User: The target is a Halobacterial output domain-containing protein from Halobacteria, with this sequence: MSSAPTGHGSSTDLVVELVETLEAAGLDRDEYRLYDYVDVEALEQLLTDSNSDIEVRVTVAGVQIAVTPTGVDVLQDGSASTSE

The starting binder is an antibody Fv: VH: EVQLLESGGGLVQPGGSLRLSCAASGFTLSDYSMSWVRQAPGKGLEWVSSIFRYGDRIYYADSVKGRFTISRDNSKNTLYLQMNSLRAEDTAVYYCARINWDEGRPGKPMDVWGQGTTVTVSS VL: QAVLTQPASLSASPGASASLTCTLRSGINVGKYMIYWYQQKPGSPPQYLLRYYRDSNKQQGSGVPSRFSGSKDASANAGILLISGLQSEDEADYYCMIWHSKSYVFGGGTKLTVL

Where does it sit on the target?

Reply: It covers a helix ending at target Ala25, the acidic loop from Gly26 to Glu31, and nearby strand residues. The heavy chain faces the loop's Asp28, Asp30 and Glu31, while the light chain meets the helix and the stretch beginning at Val72. Numbering is sequential along each chain rather than by an antibody scheme. All structures and effects here come from structure prediction, with no binding measurements behind them.

User: What happens with heavy-chain R57Y and K108N together?

Reply: Arg57, in CDR-H2, forms salt bridges with target Asp28 and Asp30, and Lys108, in CDR-H3, rests against Asp28. Predicted affinity decreases sharply, so the starting design remains the parent, the best design so far. The variant cannot be placed reliably, but removing two positive charges beside an acidic loop is a plausible cause.

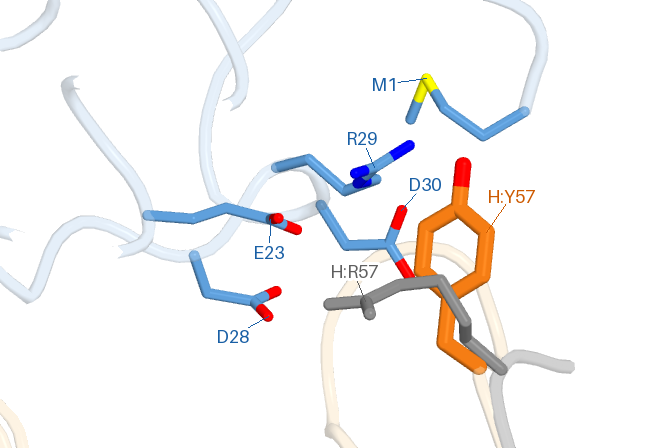
Heavy-chain R57Y is laid onto the parent's pose, with the old side chain gray, the new one orange, and target residues including Asp28 and Asp30 blue. In every panel, a dashed line is a polar contact in that particular model; some don't hold up in repeat predictions, and the text doesn't count them.

User: What about heavy-chain G104L and G107R, in CDR-H3?

Reply: Gly104 grazes target Ala61 and Gly62, and Gly107 shares a backbone hydrogen bond with target Gly26. This variant is expected to be a weaker binder. Its pose is uncertain, though the loop may need the small size or flexibility of glycine at one or both positions.

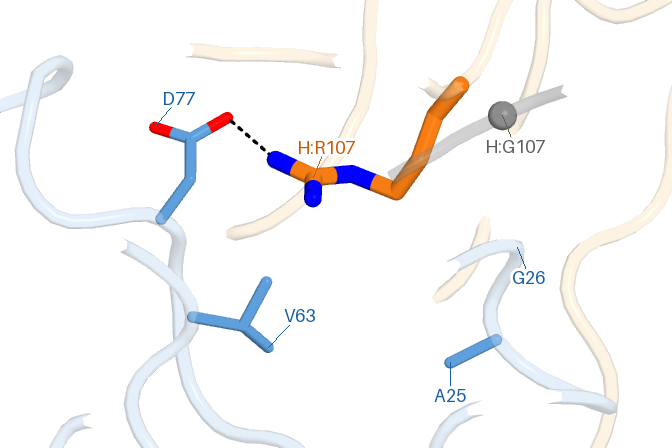
Heavy-chain G107R is shown with target Ala25, Gly26, Val63 and Asp77.

User: And light-chain K32L with Y36S?

Reply: In CDR-L1, Lys32 hydrogen-bonds to the backbone of target Val72, and Tyr36 just reaches target Gly26. The pair is predicted to destabilize the complex severely. No dependable pose emerges, so the lost hydrogen bond and a cavity left by the tyrosine ring are only possible explanations.

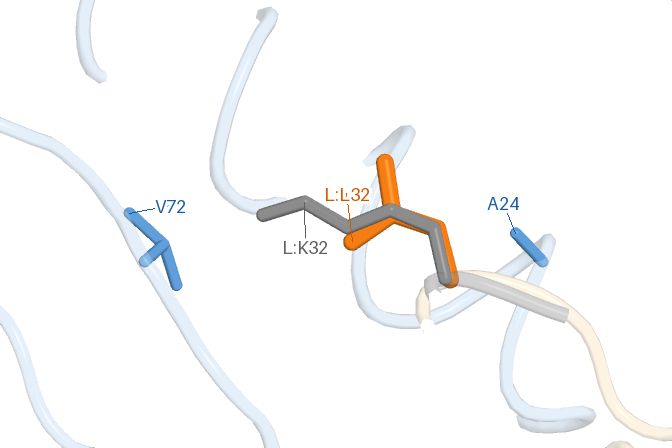
Light-chain K32L is overlaid on the parent's pose near target Ala24 and Val72.

User: How do heavy-chain W101Q and light-chain R54T fare?

Reply: Trp101, in CDR-H3, lies against target Glu31, and Arg54, in CDR-L2, against target Leu75. Predicted affinity increases, and this variant becomes the parent. Gln101 keeps the Glu31 contact, while Thr54 meets target Gln76. Smaller polar side chains may suit these polar neighbours better, although neither substitution can be credited alone.

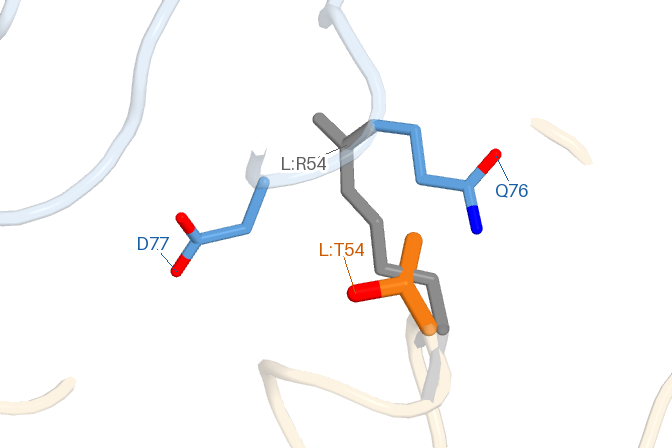
Light-chain R54T appears beside target Gln76 and Asp77, with the old binder laid onto the new pose.

User: What does heavy-chain P106F do?

Reply: Pro106, in CDR-H3, sits against target Gly26 and Val63. Predicted affinity is essentially unchanged, and the parent keeps proline. Phenylalanine touches target Gly62 and Val63, apparently trading one nonpolar contact for a comparable one.

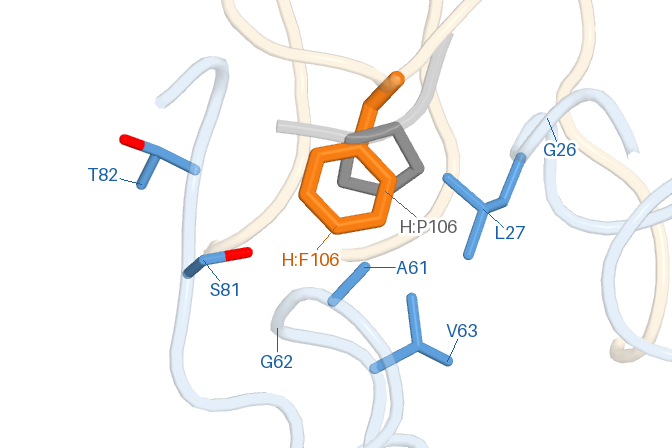
Heavy-chain P106F is shown among target residues including Gly26, Gly62 and Val63.

User: And light-chain M34I?

Reply: Met34, in CDR-L1, makes a backbone hydrogen bond with target Ala24 and leans on Ala25. The variant is expected to be a much weaker binder, and it has no reliable pose. Isoleucine is also hydrophobic, but it branches next to the backbone, which may hinder the close approach to the helix end.

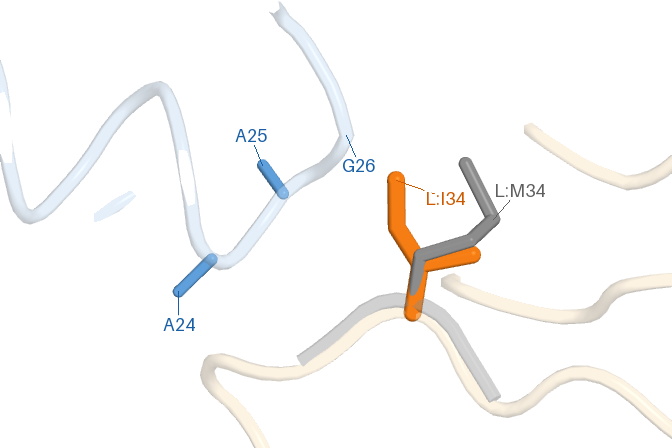
Light-chain M34I is superimposed on the parent's pose beside target Ala24, Ala25 and Gly26.

User: What comes of heavy-chain R57N with P106K?

Reply: Arg57 pairs with target Asp28 and Asp30, while Pro106 contacts target Gly26 and Val63. Predicted affinity decreases steeply. The new contacts are too uncertain to interpret, but asparagine cannot form salt bridges, and lysine brings a charge to a nonpolar spot. Either could contribute.

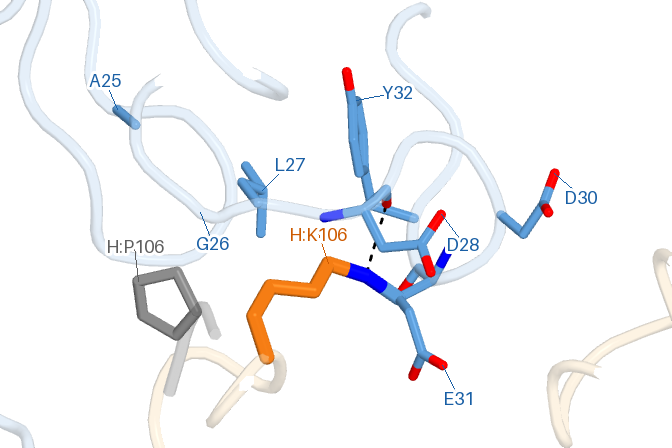
Heavy-chain P106K is drawn with target residues including Gly26, Leu27 and Asp28.

User: How about heavy-chain K108E and light-chain S56M?

Reply: In the current parent, Lys108 forms a salt bridge with target Asp28, and Ser56, in CDR-L2, touches target Asp77. These substitutions are predicted to destabilize the complex greatly, leaving no trustworthy pose. Glutamate probably repels Asp28, and methionine may fit poorly beside Asp77.

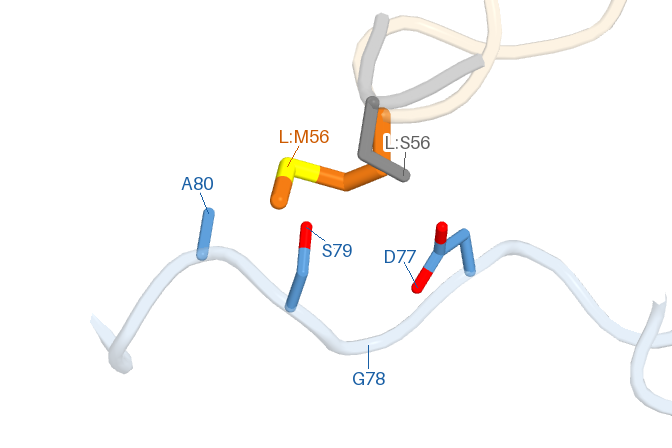
Light-chain S56M is laid onto the parent's pose near target Asp77 through Ala80.

User: What if light-chain K32W is combined with light-chain W99Y?

Reply: The parent's Lys32 has a salt bridge to target Asp73, and Trp99, in CDR-L3, rests on target Glu23. A far weaker binder is expected. Its placement is unresolved, so the lost charge, the added bulk at position 32 and the smaller ring at 99 all remain candidate causes.

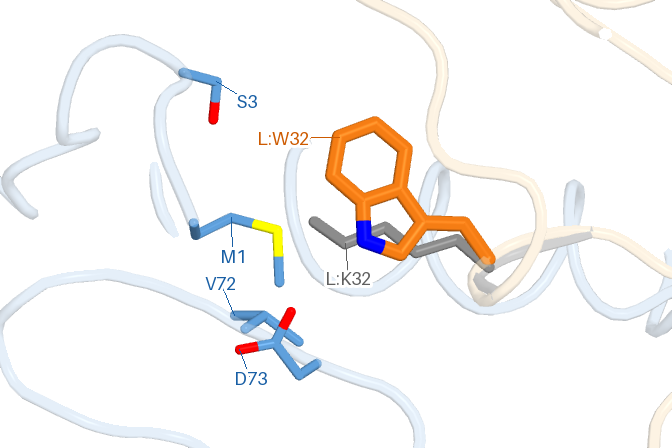
Light-chain K32W is overlaid on the parent's pose with target residues including Val72 and Asp73.

User: And heavy-chain F52Y with R57G?

Reply: Phe52, in CDR-H2, lies against target Asp28, and Arg57 forms salt bridges with target Asp28 and Asp30. Predicted affinity decreases. Tyr52 adds a hydrogen bond to Asp28 and reaches Asp30, and heavy-chain Lys108 gains packing against Asp28, but Gly57 only brushes Asp30. The new contacts seem insufficient to replace the arginine's salt bridges.

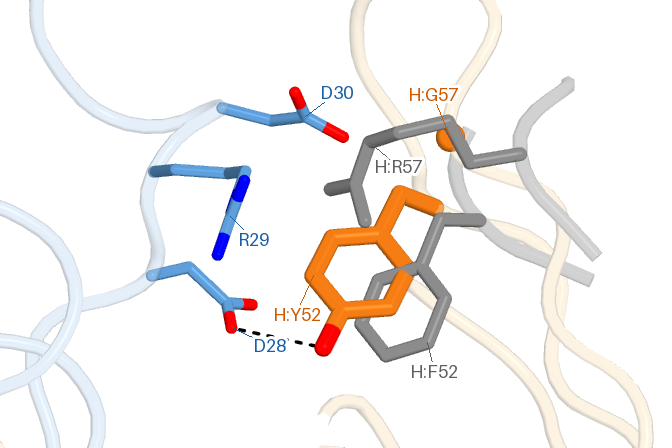
Heavy-chain F52Y and R57G are shown with target Asp28, Arg29 and Asp30.

User: What is the effect of heavy-chain K108R and light-chain Y33R?

Reply: Lys108 pairs with target Asp28, and Tyr33, in CDR-L1, covers target Ala24. The combination is predicted to destabilize the complex badly. The binder shifts, with Arg33 still on Ala24 and Arg108 against target Gly26, without the salt bridge. Positive charge alone may be insufficient at 108, or Ala24 may prefer an aromatic neighbour.

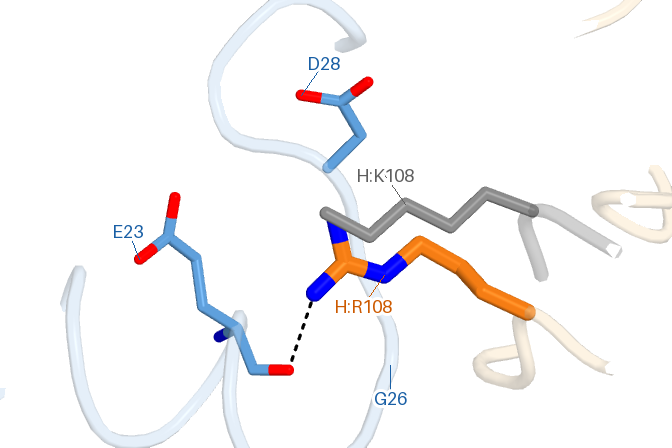
Heavy-chain K108R appears with target Glu23, Gly26 and Asp28.

User: What about heavy-chain Y54N with light-chain Y36R?

Reply: Tyr54, in CDR-H2, rests on target Asp30 and Glu31, while Tyr36 skims target Gly26. Predicted affinity decreases by a wide margin. The pose moves, and neither new residue keeps a steady target contact. Heavy-chain Gln101 and Pro106 lose target Glu31 and Val63, respectively, although light-chain Asn57 reaches target Gln76. The displacement probably matters, but this variant cannot show which substitution causes it.

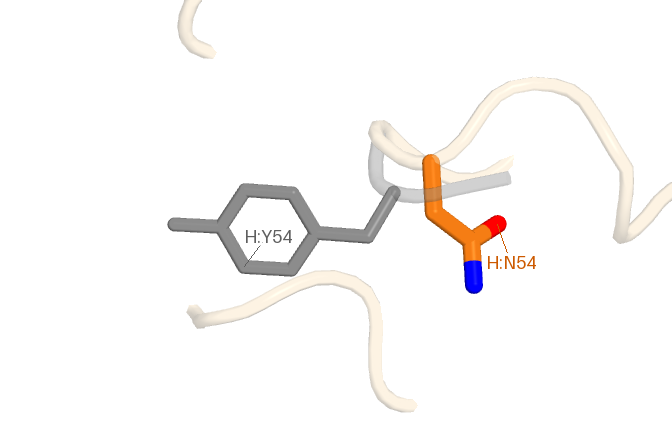
Heavy-chain Y54N is shown with the old binder laid onto the new pose and no target residue close enough to draw.

User: How does heavy-chain R105Q fare?

Reply: Arg105, in CDR-H3, has no consistent contact with the target. The variant is expected to be a stronger binder and becomes the parent. Gln105 makes only glancing contact with target Gly26 and Leu27, which does not readily explain the gain.

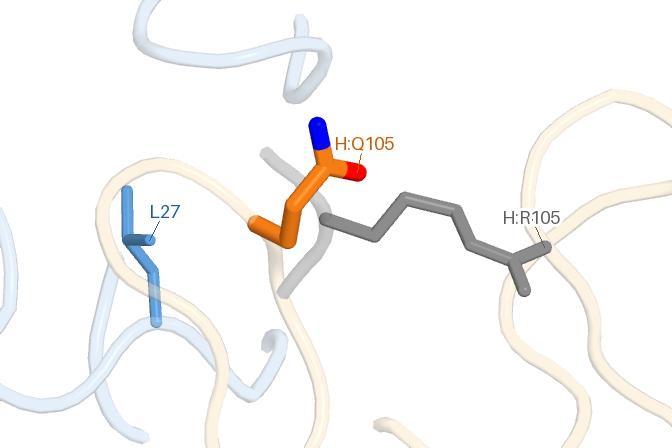
Heavy-chain R105Q appears near target Leu27, with the old binder superimposed on the new pose.

User: What happens with heavy-chain F52W and light-chain T54L?

Reply: Phe52 contacts target Asp28, and Thr54 lies against target Gln76 and Asp77. The pair is predicted to destabilize the complex markedly. Trp52 keeps the Asp28 contact and adds a hydrogen bond, while Leu54 retains only Asp77. These modest changes hardly explain so large a loss, though extra hydrophobic bulk may suit one or both polar sites poorly.

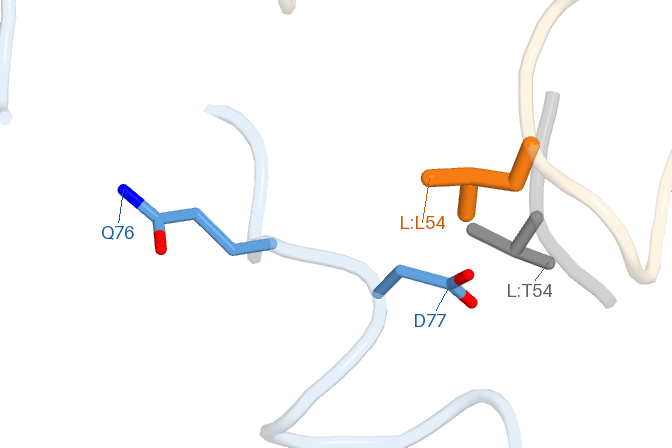
Light-chain T54L is shown beside target Gln76 and Asp77.

User: And heavy-chain R57F by itself?

Reply: Arg57 still bridges target Asp28 and Asp30, while lying against the target's like-charged Arg29. Predicted affinity decreases sharply. Phe57 touches Arg29 and Asp30 in a shifted pose. Backbone hydrogen bonds from heavy-chain Gly104 to target Glu31 and from light-chain Lys32 to target Ala25 disappear, though Lys32 gains a hydrogen bond to target Val72. This single substitution suggests that the salt bridges anchor the binder and outweigh any repulsion from Arg29.

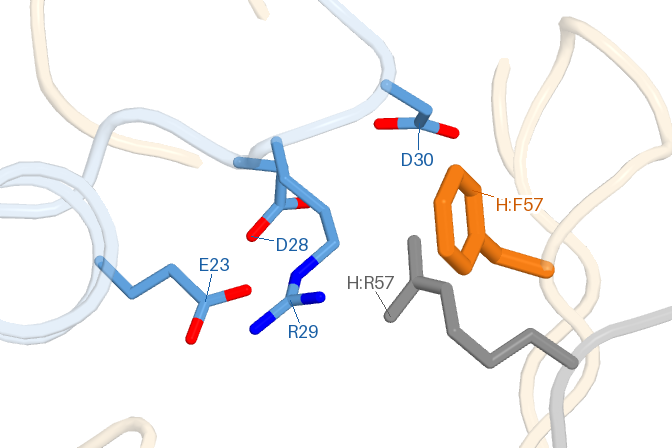
Heavy-chain R57F is drawn with target Glu23, Asp28, Arg29 and Asp30.

User: What about heavy-chain Y54N with light-chain Y53N?

Reply: Tyr54 lies on target Asp30 and Glu31, and Tyr53, in CDR-L2, on target Ala25 and Val63. The substitutions are predicted to stabilize the complex, and both are carried forward. Asn54 hydrogen-bonds to Glu31 and the backbone of Asp30, whereas Asn53 only grazes the target. Heavy-chain Pro106 gains target Leu27, and light-chain Lys32 gains contacts with target Val72 and Asp73. The new hydrogen bonds may help, but neither substitution is isolated. The earlier loss with Y54N more likely reflects light-chain Y36R or that particular pairing.

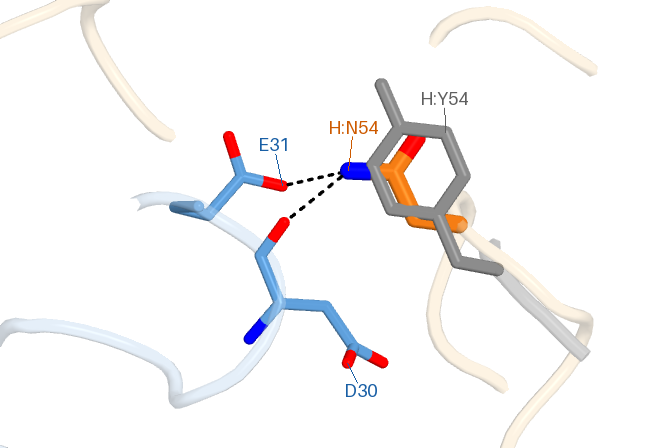
Heavy-chain Y54N is shown with target Asp30 and Glu31.

User: Which design ranks highest overall?

Reply: The one carrying heavy-chain Y54N, W101Q and R105Q with light-chain Y53N and R54T. Its predicted affinity is far above that of the start, and its interface is modelled with confidence.

Its sequence is: VH: EVQLLESGGGLVQPGGSLRLSCAASGFTLSDYSMSWVRQAPGKGLEWVSSIFRNGDRIYYADSVKGRFTISRDNSKNTLYLQMNSLRAEDTAVYYCARINQDEGQPGKPMDVWGQGTTVTVSS VL: QAVLTQPASLSASPGASASLTCTLRSGINVGKYMIYWYQQKPGSPPQYLLRYNTDSNKQQGSGVPSRFSGSKDASANAGILLISGLQSEDEADYYCMIWHSKSYVFGGGTKLTVL

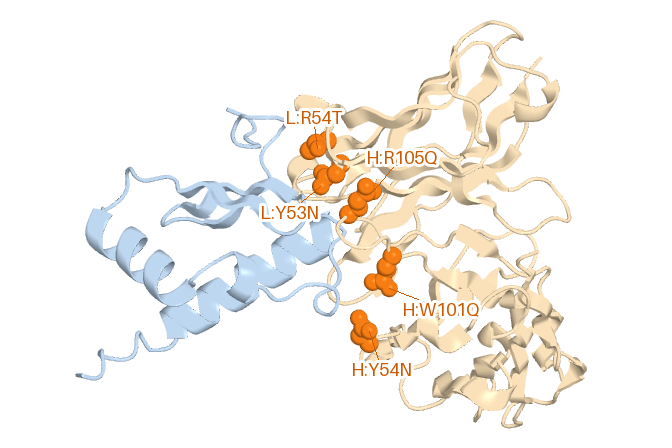
The whole final complex shows the target in pale blue and the binder in pale orange, with side chains that differ from the start as orange spheres.

User: What does this target want from a binder?

Reply: The predictions favor well-placed positive charges along the acidic loop: heavy-chain Arg57 for target Asp28 and Asp30, heavy-chain Lys108 for Asp28, and heavy-chain Arg53 for Glu31. Around them, they favor neutral amides at heavy-chain 54, 101 and 105, phenylalanine at 52, glycines at 104 and 107, and a nonpolar residue at 106.

At the target helix, they favor keeping light-chain Lys32, Tyr33, Met34 and Trp99, with Tyr36 nearby. Small polar residues at light-chain 53, 54 and 56 appear to suit the region around target Gln76 and Asp77.

Many of these preferences rest on paired substitutions and remain tentative. The clearest things to avoid, according to the predictions, are replacing heavy-chain Arg57 with an uncharged residue and putting the branched isoleucine in place of light-chain Met34.